Shaping a nanobody against a bacterial cupredoxin

A phenylalanine sits in one of the loops of this bacterial cupredoxin, a member of a family of copper-binding proteins, offering a flat, oily ring to any binder that approaches. Around it, the site mixes aliphatic side chains and prolines with aspartates, a histidine and a lysine. The binder here is a nanobody of 117 residues.

The target sequence is MAHEMTSEVKIDNFSFSPATLQIKAGTKVTWTNADDIPHTVVSDDKIFKSKALDTDEKFSFTFDKPGTYPYFCSLHPKMTAKVVVQ

The starting nanobody is QVQLQESGGGLVQPGGSLRLSCAASGSISNVAAVGWYRQAPGKQREPVAISFSTGYLYYAEPVKGRFTISRDNAQNKVYLQMNSLKPEDTAVYYCWLVDDDTKKRSWGQGTQVTVSS

Computed backbone of the complex, before any changes:
């Protein structure tokens, strides 16, 4: 097992894929905007907040504590997802 | 499918201004986003200014403070006021929108803006 655990979320067509990401504590998650419109990654609980990500831009956050972390795109608030950390 | 037609492009000297207009064949009140993209020779098409249904206005860094997007929902028109134009603003400018329900994009045919002495 690599010491740095990583996982990826793709932003495309007004969606986060996967919409529910299950990871272990200590995992670094990287969002990549593959859409042709800017998007953001903003936690409901204000734990993380990206700037507007243009196409191909990335945002990363490391989840150290178990829990459920809902988030959304602040430019398209119905565009929602969550990270579940065990 | 919404049709988009740009106008107002042309040749202008550095420091000059242009106002682009986009006429939409249908309502722009309820689209997820509407705005302007541009494509310079040899480059990929990039966003310039986008008006989101949330009321948020996005501007690309190179145009902040110089360009202003606006819309007239009653007449289904979108505008781009371009001030303090620079040679690097030379591109084909495309009007663009995305349908809130289907997420399908609509593109205009483009209008050329050339900033040159």
């Amino acid at each position: 097992m690599a010491h740095e655990m990583t996982s990826e979320v793709k932003i495309d067509n007004f969606s986060f894929s996967p919409a529910t990401l299950q990871i272990k504590a200590g995992t670094k998650v990287t969002w990549t905007n593959a859409d042709d419109i800017p998007h953001t990654v903003v936690s409901d609980d204000k734990i993380f907040k990206s700037k507007a990500l243009d196409t191909d831009e990335k945002f990363s956050f490391t989840f150290d504590k178990p829990g459920t972390y809902p988030y959304f795109c602040s430019l398209h608030p119905k565009m929602t997802a969550k990270v579940v950390v065990q | 499918q919404v049709q988009l037609q740009e106008s107002g492009g042309g040749l202008v000297q550095p420091g000059g201004s242009l106002r682009l207009s986009c006429a939409a064949s249908g309502s722009i009140s309820n689209v997820a986003a509407v705005g302007w993209y541009r494509q310079a020779p040899g480059k990929q098409r990039e966003p310039v200014a986008i008006s989101f249904s949330t009321g948020y206005l996005y501007y690309a860094e190179p145009v902040k403070g110089r360009f202003t997007i606006s819309r007239d929902n009653a007449q289904n028109k979108v505008y781009l006021q371009m001030n303090s134009l620079k040679p690097e603003d030379t591109a084909v400018y495309y009007c663009w929108l995305v349908d809130d329900d289907t997420k399908k994009r609509s593109w205009g045919q483009g209008t050329q803006v050339t900033v040159s002495s």

Residues are numbered sequentially along each chain, not by an antibody scheme, and every mutation is in the nanobody. All structures are predicted, and each effect comes from comparing modelled interfaces rather than from a measurement. Each mutant is built on and judged against the baseline, the best design up to that point.

What does W96L do? W96, in CDR3, rests its large ring against the target's I37. The mutation is predicted to be advantageous and becomes the baseline. Leucine only grazes I37, but the nanobody's V98 now reaches that residue, and A32 gains a backbone hydrogen bond to the target's H76. Removing bulk may let the neighbouring residues settle closer.

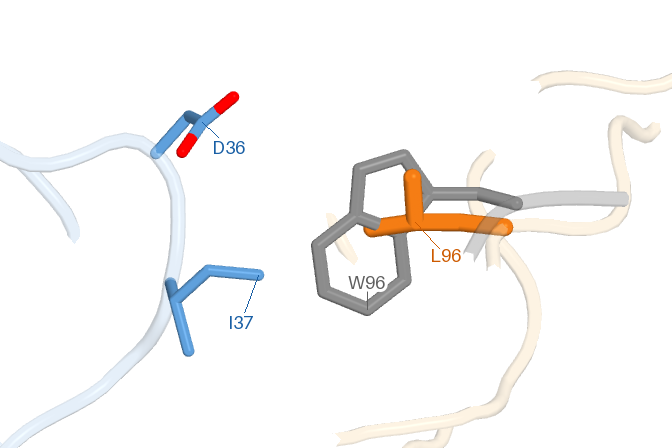
W96L beside the target's D36 and I37, with the old side chain in gray, the new one in orange and target residues in blue. These views use one predicted model apiece and draw its polar contacts as dashes; a bond that most other predictions lack is treated as absent in the text.

How does Y56W/Y58W/D100L fare? In CDR2, Y56 lies against the target's L75, while Y58 touches P38 and A52 and hydrogen bonds to D54. D100, in CDR3, just brushes the target's K78. The result is a predicted loss. W56 adds contact with the target's S74, but W58 keeps only P38, and L100 finds no lasting partner. The missing bond to D54 is a plausible cost, though the three mutations cannot be separated.

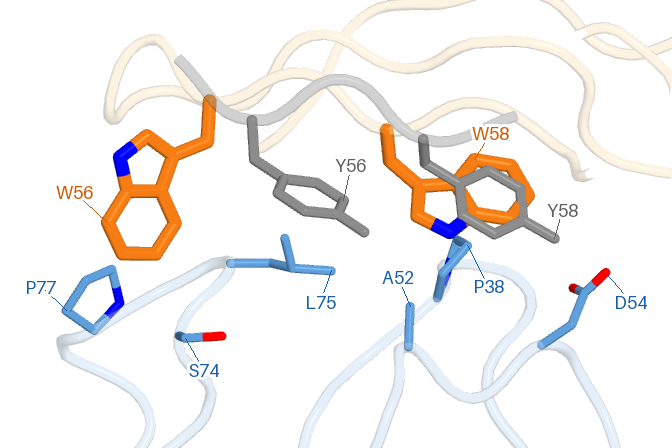
Y58W and Y56W with the target's P38, A52, D54, S74, L75 and P77.

What happens with R105K? R105, in CDR3, forms salt bridges with the target's D35 and D36, hydrogen bonds to N13 and leans on F14. This single mutation is predicted to be severely damaging. Lysine keeps the salt bridges but lies along D36 and I37, leaving N13 and F14, and the nanobody's A32 loses its contacts too. Charge alone seems insufficient: arginine's flat guanidinium group can donate hydrogen bonds in several directions while lying against a ring.

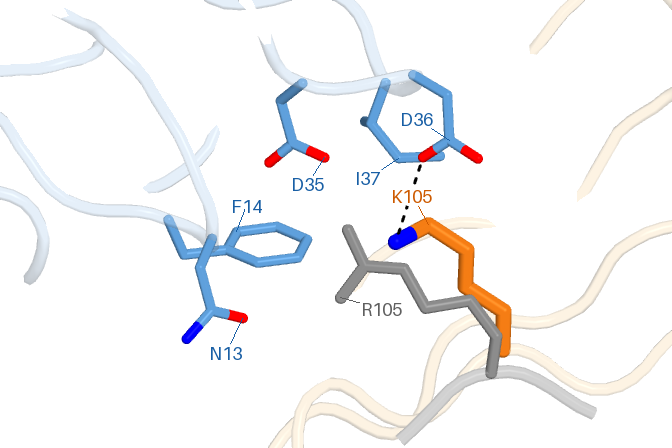
R105K among the target's N13, F14, D35, D36 and I37.

And V98A/K103T/K104E, all in CDR3? V98 touches the target's F14 and I37, K103 touches F14, and K104 has no consistent partner. A large loss is predicted. A98 still reaches both residues, T103 shifts to the target's N13, and E104 stays out of contact. The hydrogen bonds from A32 to the target's H76 and from R105 to N13 disappear. Shorter side chains around F14 may support this part of the interface less well.

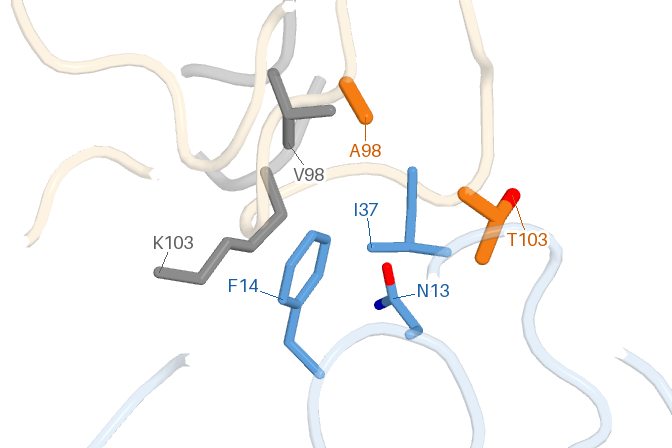
V98A and K103T near the target's N13, F14 and I37.

What about T54V/Y58H/D101S? T54, in CDR2, touches the target's P77, Y58 spans P38, A52 and D54, and D101 in CDR3 makes no regular contact. This mutant is predicted to be beneficial, and all three mutations carry forward. V54 meets both L75 and P77, H58 keeps P38 and the hydrogen bond to D54, and S101 remains free. The nanobody's F52 also picks up P38. Trading threonine's hydroxyl for a methyl should suit the oily patch, but no single mutation can be credited.

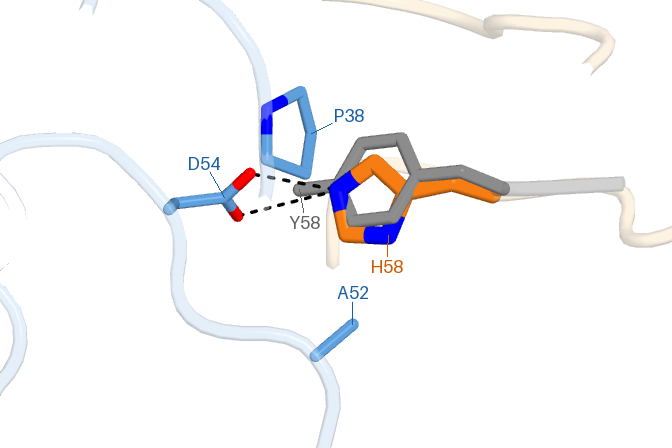
Y58H with the target's P38, A52 and D54.

Where does V54N/Y56K/R105V lead? V54 and Y56 share the target's L75, V54 also touches P77, and R105 holds its network around F14. The combination is predicted to be strongly deleterious. The model cannot place the nanobody reliably, so there are no new contacts to interpret. Polar groups beside a leucine and the removal of the arginine's salt bridges are both likely liabilities.

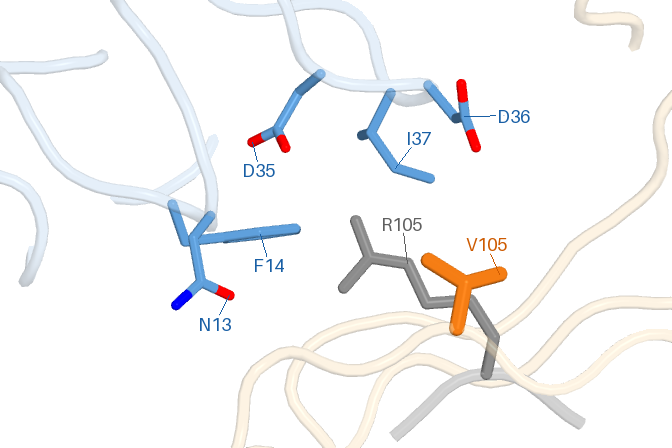
R105V with the target's N13, F14, D35, D36 and I37.

What comes of Y56M/K103N/R105Q? Y56 covers the target's L75, K103 and R105 both touch F14, and R105 also engages N13 and the aspartate pair. The predicted loss is large, and again no trustworthy binding position emerges. Glutamine can hydrogen bond but has no charge to offer D35 and D36, which may be part of the explanation.

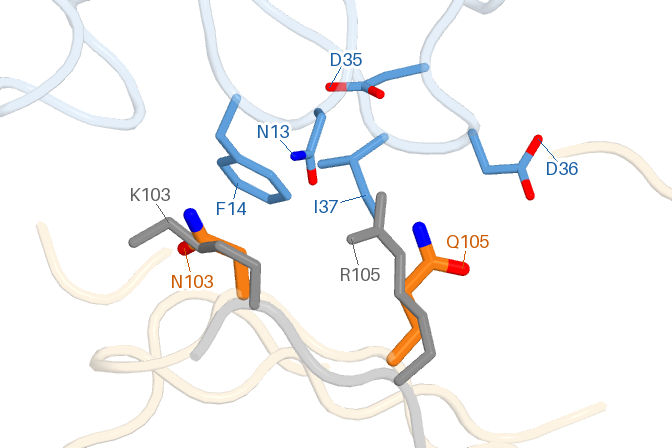
R105Q and K103N near the target's N13, F14, D35, D36 and I37.

How about Y56R/K103R/R105K? The same three residues change, Y56 at the target's L75 and the other two at F14. This set is predicted to be heavily damaging. R56 and R103 retain their predecessors' partners, but K105 again keeps its salt bridges while abandoning N13 and F14. The nanobody's A32 loses its bond to H76, and A33 loses contact with I37. R105K alone could account for the result, and an arginine at 103 does not make up for it.

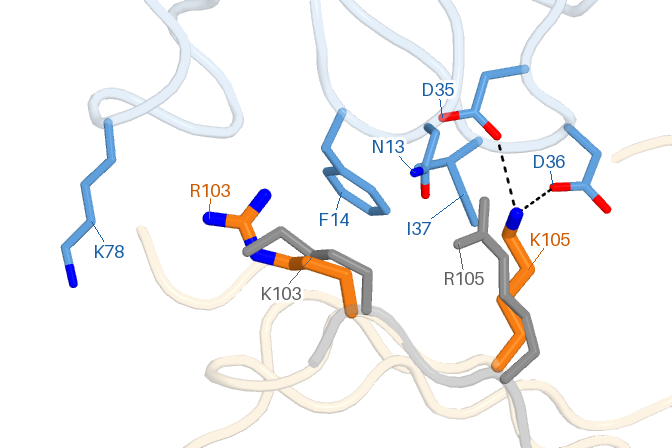
R105K and K103R with the target's N13, F14, D35, D36, I37 and K78.

What does K103Y do by itself? K103 lies against the target's F14. The mutation is predicted to be neutral, so the baseline stands. Tyrosine keeps the F14 contact, and the nanobody's D100 gains a salt bridge to the target's K78 without evident benefit. Here a ring seems to serve about as well as lysine's hydrocarbon stem.

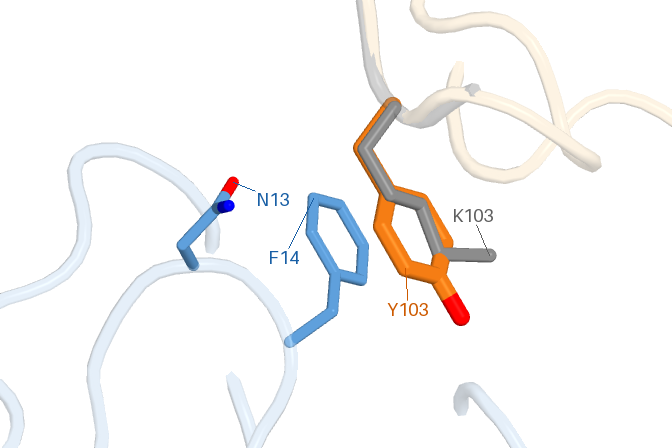
K103Y beside the target's N13 and F14.

What follows from A32L/F52A/V54A? A32, in CDR1, touches the target's F14 and bonds through the backbone to H76. F52, in CDR2, nestles among the target's I37, P38, L75 and H76, and V54 covers L75 and P77. A steep loss is predicted. L32 preserves its contacts, but A52 reaches only L75, A54 reaches only P77, and H58 loses its bond to the target's D54. Despite new contacts at the edges, the alanines probably leave the hydrophobic centre underfilled.

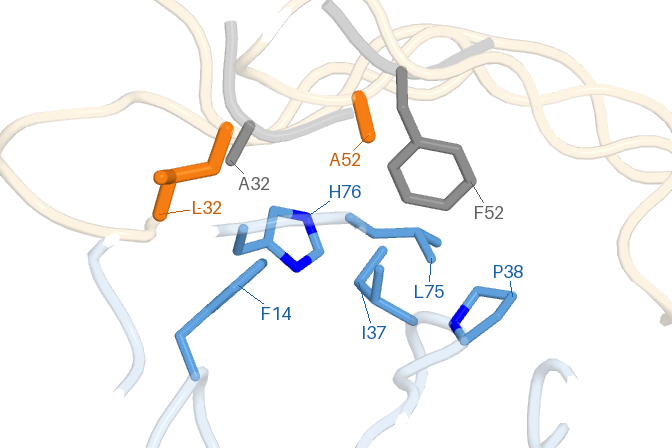
F52A and A32L with the target's F14, I37, P38, L75 and H76.

And A33V/F52M/Y56Q? A33, in CDR1, touches the target's I37, F52 occupies the centre, and Y56 rests on L75. These are predicted to be highly deleterious together. V33 and Q56 keep their partners, but M52 misses I37, and A32's bond to H76 goes. A flexible methionine may not fill the space as a rigid ring does, though the other two mutations could share the blame.

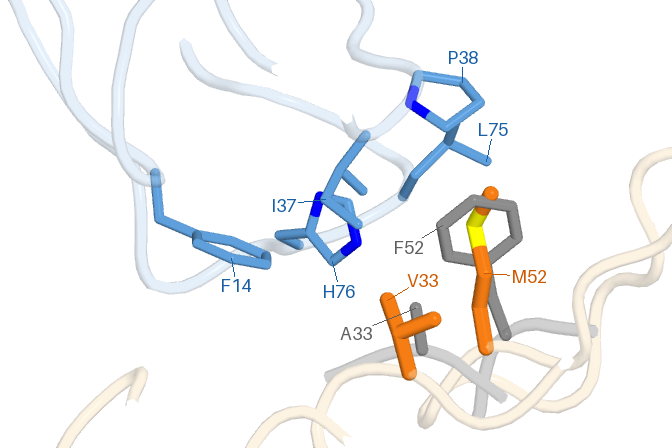
F52M and A33V with the target's F14, I37, P38, L75 and H76.

What is the effect of A32N? A32 contacts the target's F14 and has the backbone bond to H76. The change is predicted to be damaging. N32 stays on F14 but loses that bond, while A33 parts from the target's I37 and R105 no longer bonds to N13. A polar amide beside the ring may disturb the local fit.

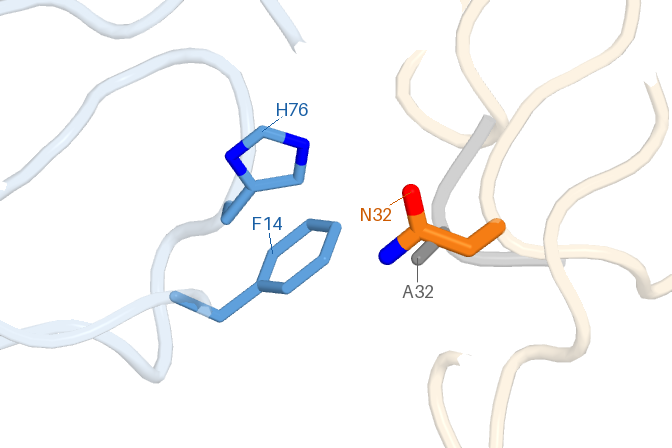
A32N next to the target's F14 and H76.

How does A33L/I50L/V98I turn out? A33 touches the target's I37, I50 in CDR2 touches P38, and V98 touches F14 and I37. This is a predicted loss. Each replacement keeps its partners, yet A32 loses its bond to H76 and F52 loses I37. Extra bulk around the target's I37 may crowd out neighbouring contacts.

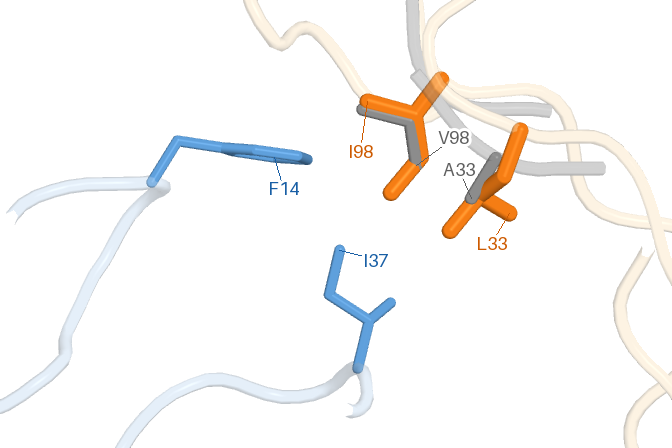
V98I and A33L beside the target's F14 and I37.

What about A32P? The alanine again starts with its F14 contact and backbone bond to the target's H76. Proline is predicted to be tolerated, with no clear gain, and is not carried forward. Both interactions survive. Proline has no backbone NH, so the bond presumably uses its carbonyl, and its compact nonpolar ring seems compatible with F14.

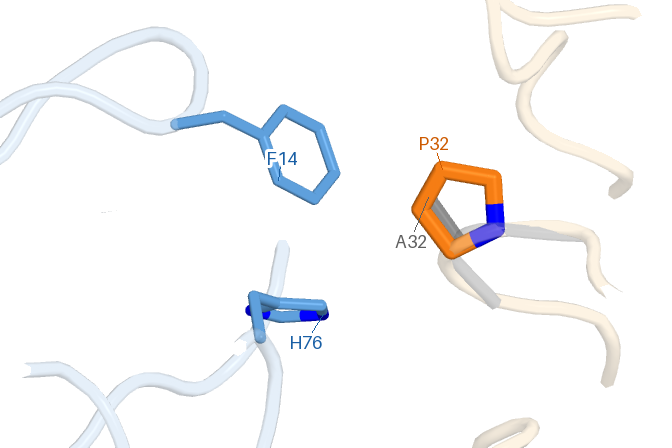
A32P next to the target's F14 and H76.

What does V54I/L96I/V98S bring? V54 touches the target's L75 and P77, L96 skims I37, and V98 sits against F14 and I37. The mutant is predicted to be severely deleterious. I54 loses P77, I96 makes no lasting contact, and S98 hardly reaches either partner. D100 moves onto the target's F14 and H76, while A32 and A33 disengage. A small polar serine is probably a poor match for this oily spot, although its effect is not isolated.

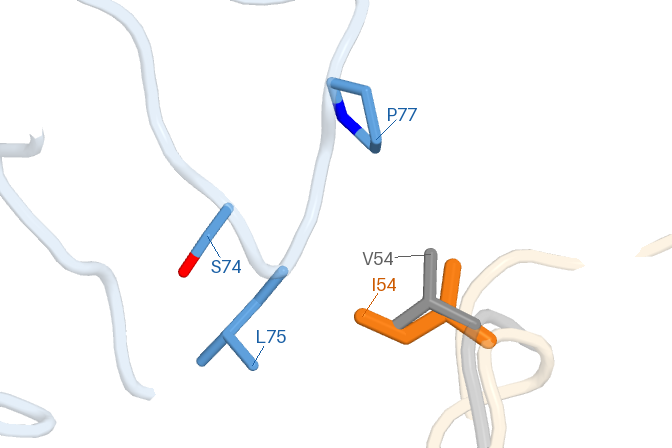
V54I with the target's S74, L75 and P77.

How does V34M/K103Y/K104E do? V34 in CDR1 and K104 have no regular contact with the target, and K103 touches F14. The outcome is a predicted gain, and this becomes the baseline. Y103 now lies against the target's F14, H76 and K78 and hydrogen bonds to the backbone of the last two. D100 gains a backbone bond to K78, while A32 and A33 give up their contacts. Since K103Y alone was neutral, M34 or E104 may help position the tyrosine, but neither touches the target steadily and the contacts do not show how.

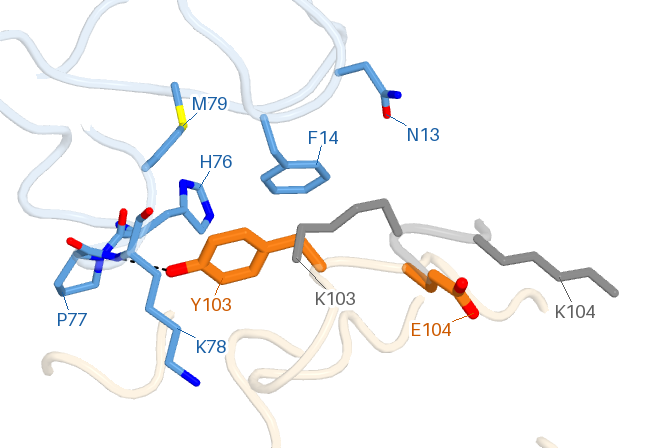
K103Y and K104E with the target's N13, F14, H76, P77, K78 and M79.

And Y56H/S101E/Y103F? Y56 now touches the target's A52 and L75, S101 grazes K78, and Y103 has its ring contacts and backbone bonds. The set is predicted to be deleterious. E101 forms a salt bridge with K78, but H56 loses A52, and F103 retains only its contacts with F14 and H76. The missing tyrosine hydroxyl likely matters, since phenylalanine cannot make those hydrogen bonds.

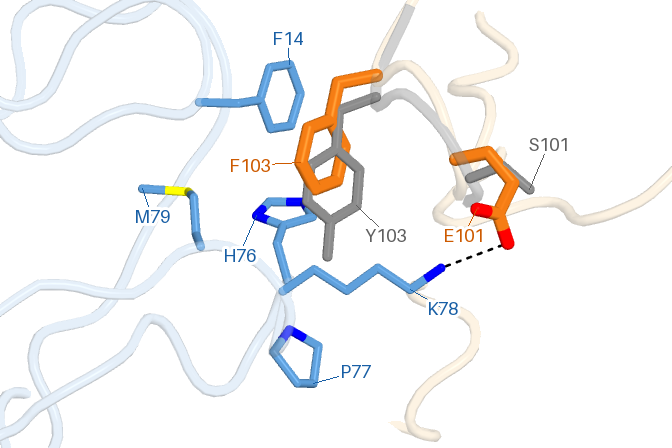
Y103F and S101E with the target's F14, H76, P77, K78 and M79.

The best design overall is V34M/T54V/Y58H/W96L/D101S/K103Y/K104E. It is predicted to be far better than the start, with a confidently modelled interface.

Its sequence is QVQLQESGGGLVQPGGSLRLSCAASGSISNVAAMGWYRQAPGKQREPVAISFSVGYLHYAEPVKGRFTISRDNAQNKVYLQMNSLKPEDTAVYYCLLVDDSTYERSWGQGTQVTVSS

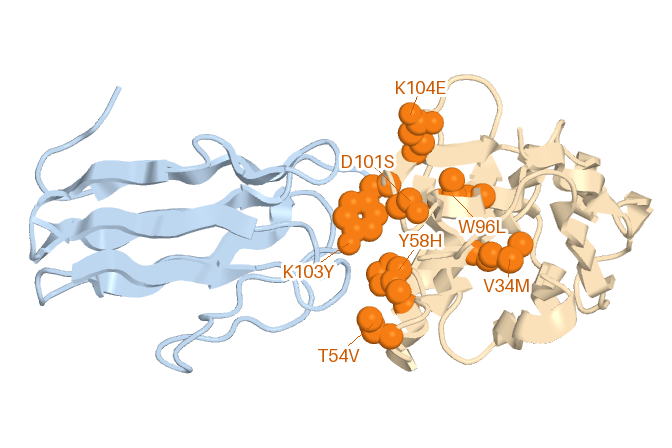
The final complex, with the target in pale blue, the nanobody in pale orange and side chains that differ from the start as orange spheres.

For this target, the predictions favor a well-fitted hydrophobic centre with precise polar contacts around it. The nanobody's F52 covers the target's I37, P38, L75 and H76, supported by I50, a valine at 54 and a tyrosine at 56. Around the target's F14, they favor a valine at 98 and above all an arginine at 105, which also engages N13, D35 and D36. At the rim, H58 bonds to the target's D54, the framework's Y37 to the backbone of D36, and Y103, accompanied by M34 and E104, to the backbone of H76 and K78.

The predictions argue against replacing R105, even with lysine, and against asparagine at 32. Less certainly, because these mutations came in groups, they disfavor shrinking F52 or V98, putting polar side chains against the target's L75, and crowding its I37, where leucine at 96 does better than tryptophan. An added salt bridge to the target's K78 brings no predicted gain in either mutant that forms one.